Student: The target is NmrA-like domain-containing protein, with this sequence: MSNLLVTGANGKLGRHVVSLLLEAGKDHIIAASRDTAKLADLAAKGSETRRVDFDDAGSLAEAFKGVDRVLIISTDAHGLGQRLTQHKAAVQAAAEAGTEIVYTSMTKPETSAVIFAPDHAGTEQAILDSGAPYTILRNAWYQENLFMNLPAAFASGTLYTSAGDGKLSHVSRADAARAAAAALSKPAANQTLTITGPELLTTQQIADLASEIVGKPLAVVNLSDEQLAGGMKAAGVPEAIVPMLVSFDTNTREGGFDILTHDVEALTGRKPEALRVFLEANKAAF

The starting minibinder is: MTEEDIKSLKKTLKEMLKELDDDHPEIKKFLQKLIDKFDGDEEEAEKGAFAFSKVGMIYNVIFDI

This is the structural model for those sequences.
């Protein structure tokens, strides 16, 4: 029986990880967030709760007392370097507590065009430098991100992109949660793994599959990065976040998301779910 | 876009606003502006759909998902 702490437990990934660990019934589970009042439902299911505020070093030191392994779910900070500062504080606190680290990173952070990729690369390096036993999970994009764009794209009939013919290996959030729970349930093996779905698809292939399943037309229009940025600005997207949004498509086009592994199955014993299965299960939402 | 499409998109945006805490005031303001675009004329509603398709798809990646 180990003491396992999950940061970001109020988020969708964190809640799913806590639920999986509680259902397994093998370890003592600590759900952590900035506001523990929001975790009452997890506490009712048998989780301990602790406050973790990545901007408060005292909260990190207190929360990690007696913790065997921590899942550090990457934070949502927008400022350049802010995620890295927050993550370094958590890595330092874990190392000082003798806590093993599981961290949610992103694919190929050292070479990625995604604007916040350096924060992930810097966090990975801080983990390596800390000497703490670790498992780094480089997550691909979630299939659930398609819930956010496909309804609007279908409503207009068009999916605009600057991703060109770049490929992605979308992974379900559920499979990412299973991978994180599996990693957290075992002593760290000092590994960096990449958590992907079972296939590489282009934006055109994703649109064609979605159109087939939903039964609605969906055209893909490829733009330059500049045209995409201009369109976003003209549509009222805040200028401060336009470069970040475009950088995802740039990274796709440049092959930065073009990676396929078997690491979900290796960690969980379960093959990751195909995009078709996700789309069929959720087609009413599009 | 149909009236049903607009209604459904607005519902999704309102649910996103409820889930987003007070730490993201710029994003909350933007989501409200998107909702308002769907009350505008057809051109404004089309701009709203385009913007939503680009911002909404990475919400889970950006905001602690």

Tutor: All the structures and binding outcomes we discuss are computed by a model, and none is measured.

Student: The first round makes L9T, D23L and E26Q in the binder. What do the old residues touch, and what happens?

Tutor: The binder's Leu9 rests on the target's Pro151 and Ala152, its loop residue Asp23 forms a salt bridge with the target's Arg34, and its Glu26 has no steady partner. The trio is expected to reduce affinity sharply, so the start remains our reference, the best design so far. The model cannot place the variant reliably. Losing nonpolar bulk or the charge pair could each be responsible.

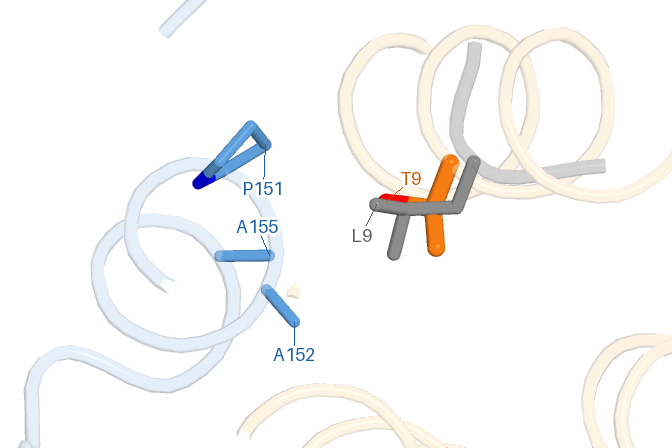
L9T is shown by the target's Pro151, Ala152 and Ala155, with the old side chain gray, the new one orange and target residues blue. Here and below, any dashes link polar atoms that lie close in one sampled model; the discussion ignores those that don't recur across predictions.

Student: What about F50Y, Y59F and N60D, all in the binder's third helix?

Tutor: Phe50 lies against the target's Tyr160, Leu228, Gly231, Met232 and Ala235. Tyr59 meets the target's Met148, and Asn60 only skims the surface. Predicted affinity hardly moves, and the reference stays. The binder's Asp60 gains salt bridges to the target's Lys12 and Arg173, but Tyr50 loses Leu228 and Met232, Phe59 only grazes Met148, and the binder's Glu19 gives up Lys12. Gains and losses may cancel.

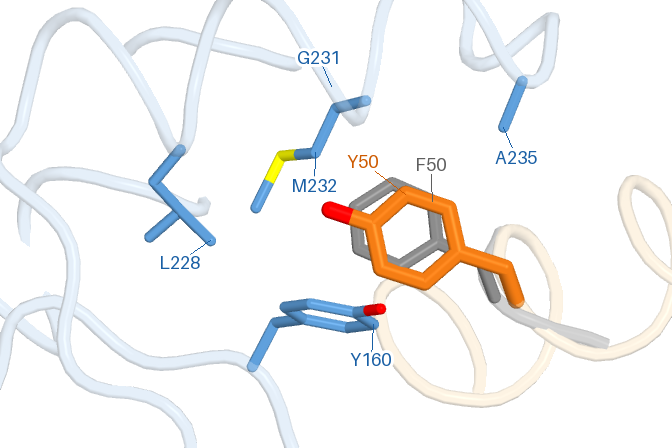
F50Y is shown with the target's Tyr160, Leu228, Gly231, Met232 and Ala235.

Student: And D5L with A49S?

Tutor: The binder's Asp5 leans on the target's Ala155, and its Ala49 brushes the target's Ala152 and Ser156. A large reduction in affinity is expected, and both are dropped. No dependable pose emerges to explain why, although leucine beside an alanine looks chemically reasonable.

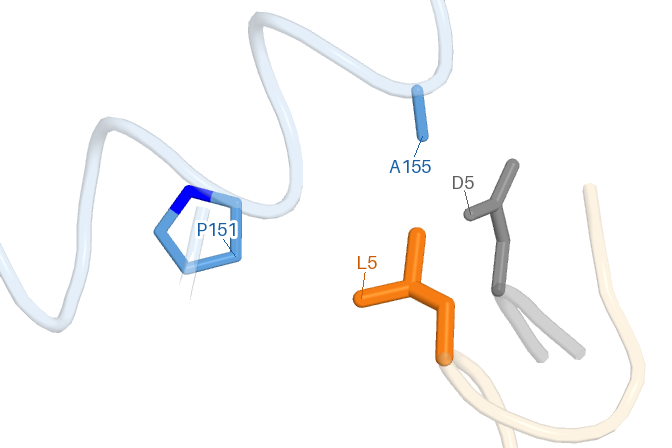
D5L is shown near the target's Pro151 and Ala155.

Student: How do E46L and K54Q fare?

Tutor: The binder's Glu46 is just within reach of the target's Ser156. Its Lys54 hydrogen-bonds to the backbone of the target's Tyr160 and lies along Met232. This pair is expected to enhance affinity and enters the reference. Leu46 settles against Ser156, while Gln54 preserves the lysine's contacts. Perhaps neutral side chains are cheaper to bury here, though neither substitution is tested alone.

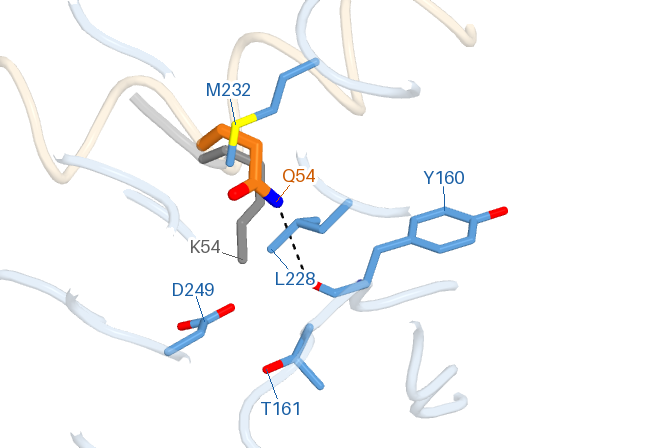
K54Q is shown among the target's Tyr160, Thr161, Leu228, Met232 and Asp249.

Student: What comes of S53Q and N60S?

Tutor: The binder's Ser53 skims the target's Asn149, Ala152 and Ala153, and its Asn60 hydrogen-bonds to the target's Asn145 and touches Met148. Affinity is expected to stay about level, so neither is kept. Gln53 reaches the backbone of the target's Thr158 and Tyr160, but the binder's Gln54 loses its own bond to Tyr160, which suggests a trade. Ser60 holds Asn145 and lets go of Met148.

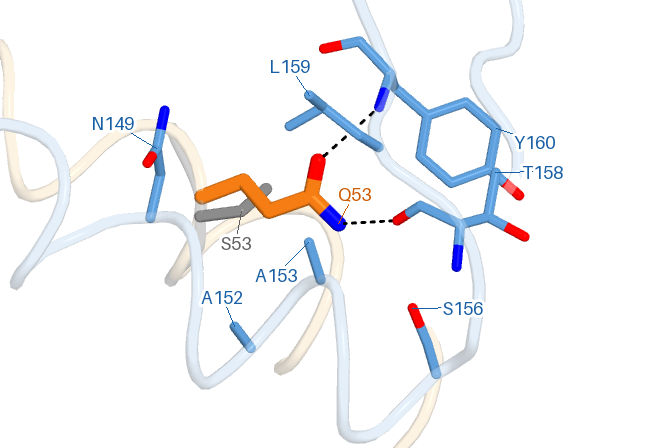
S53Q is shown with nearby target residues, including Ala152, Ala153, Thr158 and Tyr160.

Student: Suppose we make F30L and F52M.

Tutor: Phe30, in the binder's second helix, covers the target's Val237 and Pro238, and Phe52, in its third, sits on the target's Ala152. The model expects the substitutions to enhance affinity, and both carry forward. Leu30 keeps Pro238, while Met52 spans the target's Met148 and Ala152. The binder's Lys33 and His24 also gain hydrogen bonds to the target's Gly236 backbone and Asp76, respectively. Slimmer nonpolar side chains may let the helices seat better.

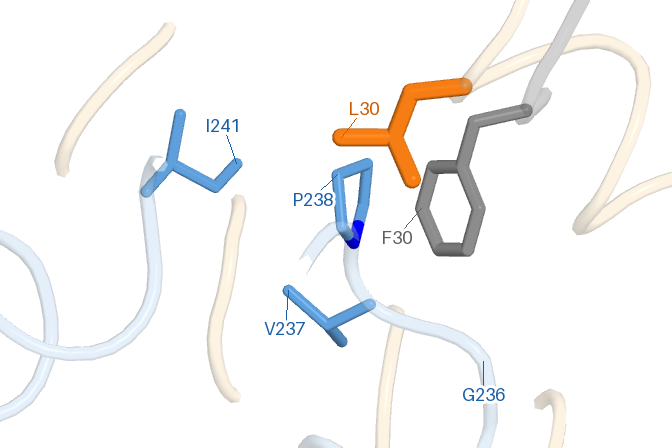
F30L is shown beside the target's Gly236, Val237, Pro238 and Ile241.

Student: What do L9F, I27T and L46Q do?

Tutor: The binder's Leu9 still lies on the target's Pro151 and Ala152, Ile27 has no lasting target contact, and Leu46 now only grazes the target's Ser156. Together they are expected to reduce affinity, and we keep the reference. Phe9 adds the target's Ala155, while Thr27 and Gln46 find no steady partner. The binder's Lys33 loses its bond to the target's Gly236 and its Phe50 leaves the target's Leu228, hinting at a shifted fit.

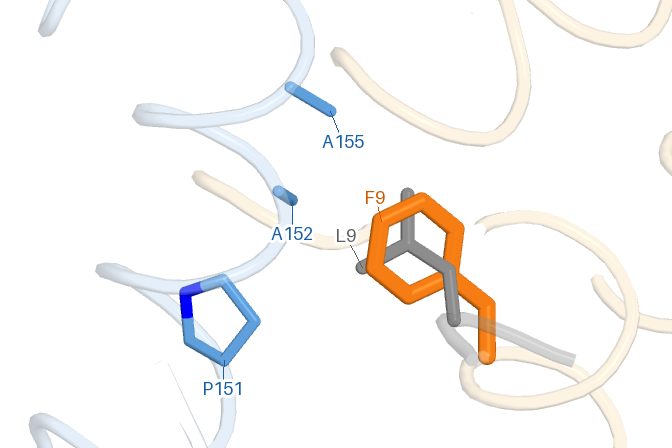
L9F is shown against the target's Pro151, Ala152 and Ala155.

Student: And if L9F comes with I27V instead?

Tutor: The same leucine and isoleucine are replaced, with Leu46 retained. Again the change is expected to reduce affinity, so it is set aside. Phe9 reaches the target's Ala155 and Val27 stays off the target, while the binder's Val55 loses the target's Val237 and its Asn60 loses the target's Arg173. The ring may be too bulky, but both rounds also shrink Ile27, which could support the binder's fold.

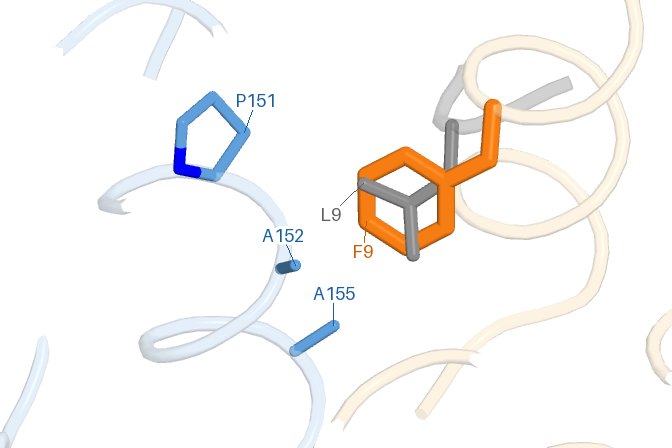
L9F appears with the target's Pro151, Ala152 and Ala155.

Student: Where do G56S and N60Q lead?

Tutor: The binder's Gly56 lies loosely by the target's Asn145, Met148 and Asn149. Its Asn60 touches the target's Asn145 and hydrogen-bonds to Arg173 and the Glu144 backbone. No real change in affinity is expected, and the reference holds. Ser56 meets Asn149, and Gln60 bonds to Asn145 and the backbone of the target's Tyr142, apparently exchanging one polar network for a comparable one.

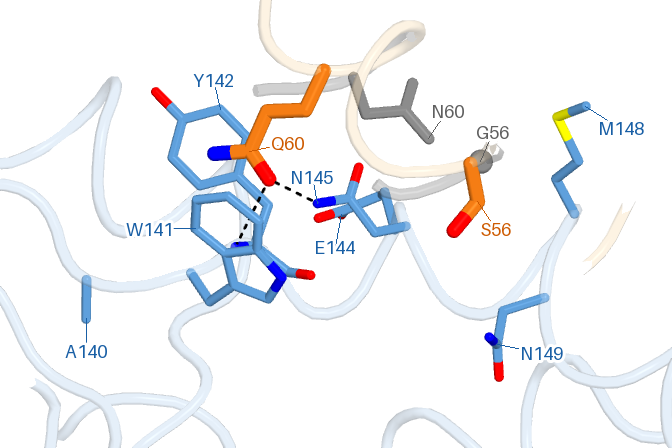
N60Q and G56S are shown with target residues including Tyr142, Glu144, Asn145 and Asn149.

Student: How about S53I with Y59D?

Tutor: The binder's Ser53 sits lightly by the target's Asn149, Ala152 and Ala153, and its Tyr59 brushes the target's Lys12. These are expected to reduce affinity greatly and are discarded. The pose is too uncertain to read. Branched isoleucine might crowd a site that accepts glutamine, or short aspartate might sit poorly, and both are weaker helix formers than glutamine or glutamate.

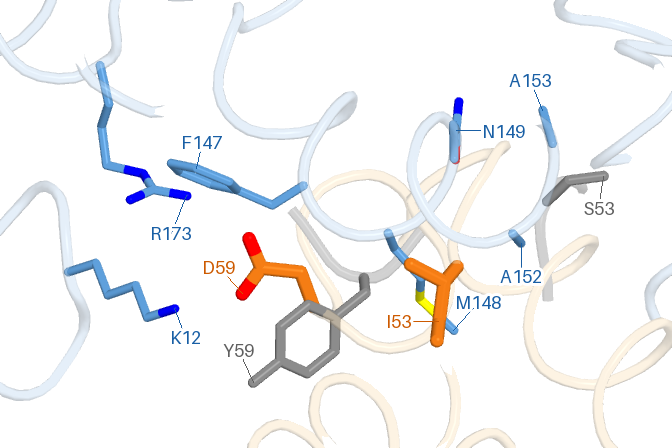
Y59D and S53I are laid onto the earlier design's pose, near target residues including Lys12, Asn149, Ala152 and Arg173.

Student: What happens with K33L and M57P?

Tutor: The binder's Lys33 bonds to the backbone of the target's Gly236, and its Met57 contacts the target's Trp141 and Phe248. Expected affinity is essentially unchanged, and neither is adopted. Leu33 cannot make that hydrogen bond, while Pro57 keeps both aromatic partners and adds the target's Leu245. Proline often disrupts helices, but here its compact ring seems to fit.

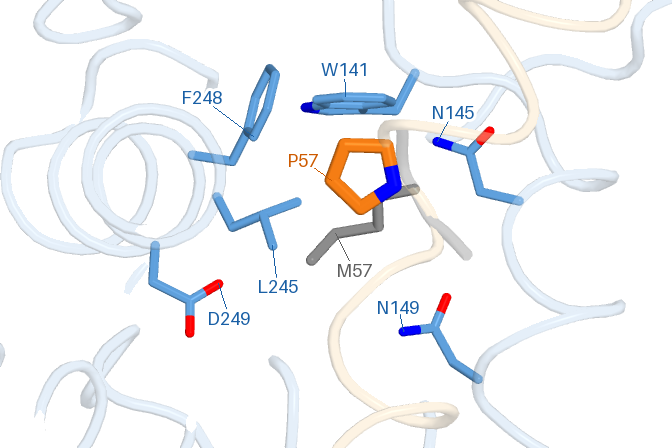
M57P is shown with target residues including Trp141, Leu245 and Phe248.

Student: And the pair V55F and I62F?

Tutor: The binder's Val55 touches the target's Met148 and Val237, and its Ile62 meets the target's Phe116, Met244 and Phe248. The prediction leaves affinity about where it was, so the reference stands. Phe55 adds the target's Leu245, but Phe62 abandons the isoleucine's partners for the target's His78, and the binder's Phe50 loses some packing. The extra bulk seems merely to redistribute contact.

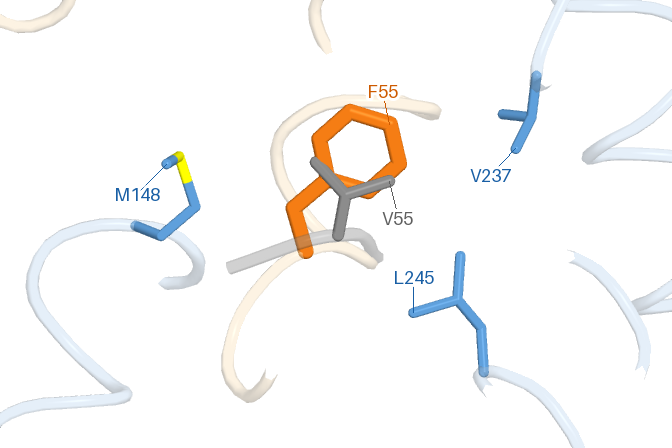
V55F is shown among the target's Met148, Val237 and Leu245.

Student: What is the effect of L31K and F50I?

Tutor: The binder's Leu31 just reaches the target's Met148, while its Phe50 occupies the patch running from the target's Tyr160 to Met232 and Ala235. The pair is expected to reduce affinity steeply, and we leave it behind. There is no trustworthy pose. Isoleucine may fail to cover a surface that accommodates phenylalanine or tyrosine, or lysine may put charge into the binder's core.

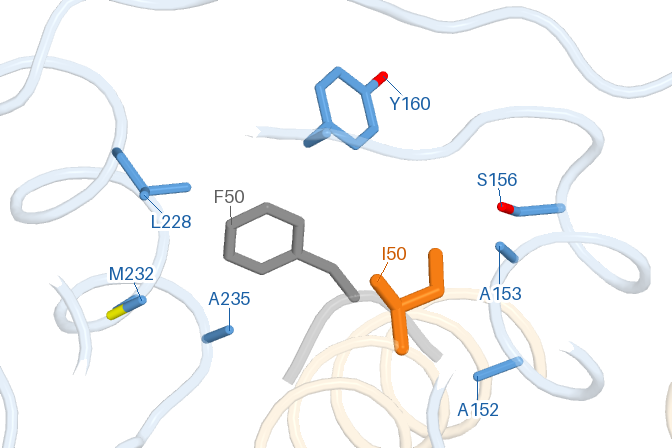
F50I is laid onto the earlier design's pose, beside target residues including Tyr160, Leu228, Met232 and Ala235.

Student: What if S53Q, Y59E and N60Q come together?

Tutor: In the binder, Ser53 and Tyr59 touch the target only lightly, near its Ala152 and Lys12 respectively, and Asn60 bonds to the target's Arg173 and Glu144 backbone. The combination is expected to enhance affinity and becomes the reference. Glu59 forms salt bridges with Lys12 and Arg173. Gln60 bonds to the target's Asn145 and its Ala140 and Tyr142 backbone, and Gln53 to its Thr158 and Tyr160 backbone.

Both glutamines appear in earlier rounds without a gain, so glutamate is a plausible contributor, though cooperation is equally possible. Its longer reach may distinguish it from Asp59, but that variant also carries Ile53.

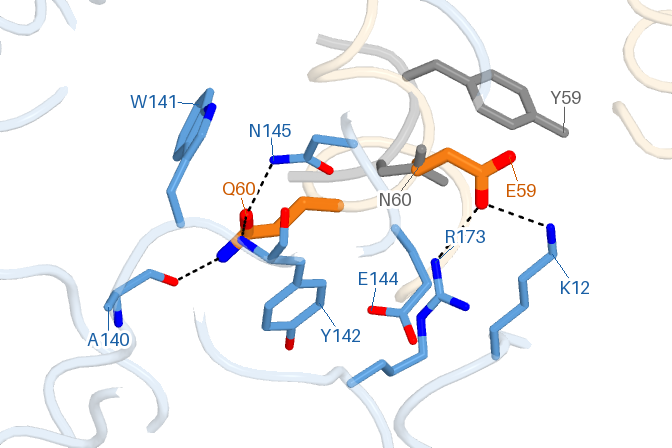
N60Q and Y59E are shown with target residues including Lys12, Tyr142, Asn145 and Arg173.

Student: How does the binder respond to L30F, A51R and I62L?

Tutor: Its Leu30 lies on the target's Val237 and Pro238, its Ala51 skims the target's Ala235 and Val237, and its Ile62 now grazes the target's Asp76 and His78. The set is expected to reduce affinity drastically and is not kept. The model finds no convincing placement. Since earlier designs accommodate Phe30, I suspect the large, charged Arg51 beside a nonpolar surface, but nothing isolates it.

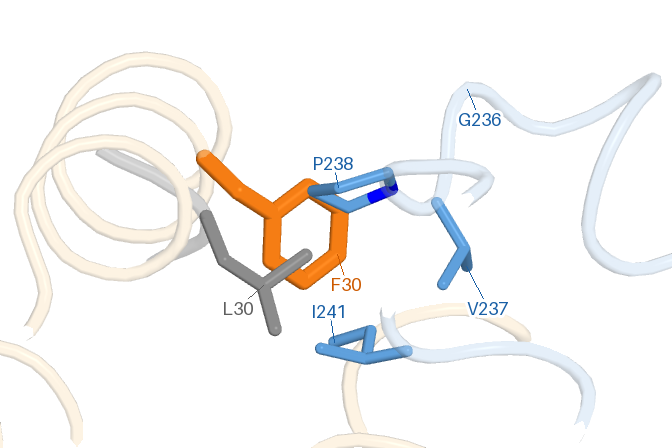
L30F is shown by the target's Gly236, Val237, Pro238 and Ile241.

Student: And H24Y, M57P, I58L and I65M?

Tutor: The binder's His24 bonds to the target's Asp76, and its Met57 contacts the target's Trp141, Met244, Leu245 and Phe248. Ile58 has no steady partner, and the terminal Ile65 rests on the target's Thr75 and Asp76. These substitutions are expected to enhance affinity, and all join the reference. Tyr24 and Met65 keep their predecessors' partners, Pro57 retains Trp141 and Phe248, and Leu58 brushes Met244 and Leu245. The binder's Asp64 gains contact with the target's Arg173, but such modest changes do not clearly explain the result.

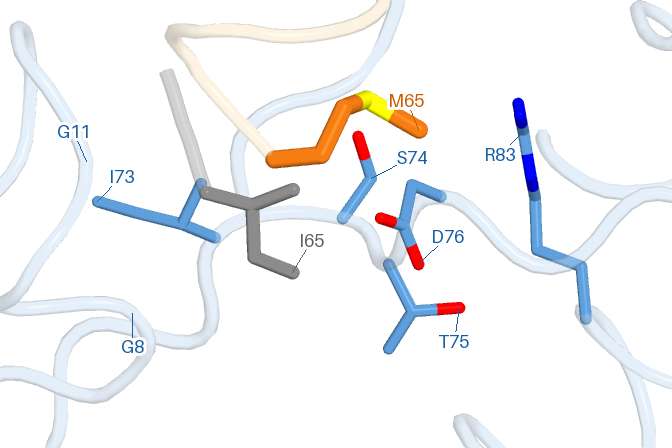
I65M is shown with target residues including Ser74, Thr75, Asp76 and Arg83.

Student: Which design is best overall?

Tutor: That one, which is expected to enhance affinity greatly over the start and has a confidently modelled interface. It carries H24Y, F30L, E46L, F52M, S53Q, K54Q, M57P, I58L, Y59E, N60Q and I65M: MTEEDIKSLKKTLKEMLKELDDDYPEIKKLLQKLIDKFDGDEEEALKGAFAMQQVGPLEQVIFDM

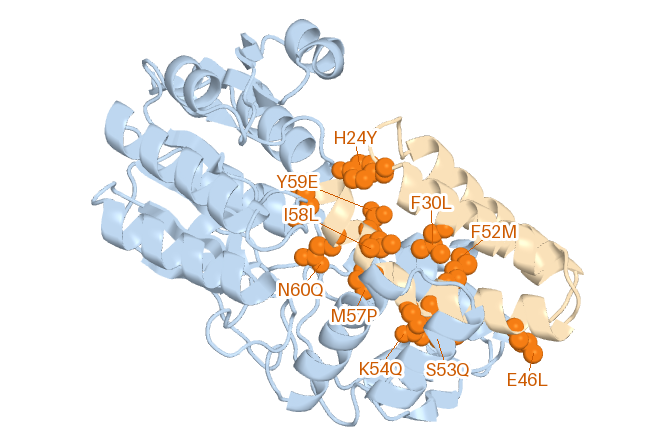
The final complex is shown with the target pale blue, the binder pale orange and the side chains that differ from the start as orange spheres.

Student: So what does this target want from a binder?

Tutor: The predictions favor an interface carried mainly by the binder's third helix. They keep an aromatic ring at binder position 50, against the target's Tyr160, Leu228 and Met232. Nonpolar side chains of moderate size suit the other patches: Leu9 and Met52 by the target's Ala152, Leu30 on its Pro238, and Pro57 on its Trp141 and Phe248.

They also favor long polar side chains: glutamines at binder positions 53 and 54 for the target's backbone around Tyr160, glutamine at 60 for its Tyr142 and Asn145, and acids at 59 and 64 near its Lys12 and Arg173.

They discourage the combinations that bring positive charge to binder positions 31 or 51, isoleucine to 50 or 53, or a different residue to 9 or 27, as well as D5L with A49S. Each is tested in company, so these are cautions about groups of substitutions, and additional contacts alone do not ensure higher predicted affinity.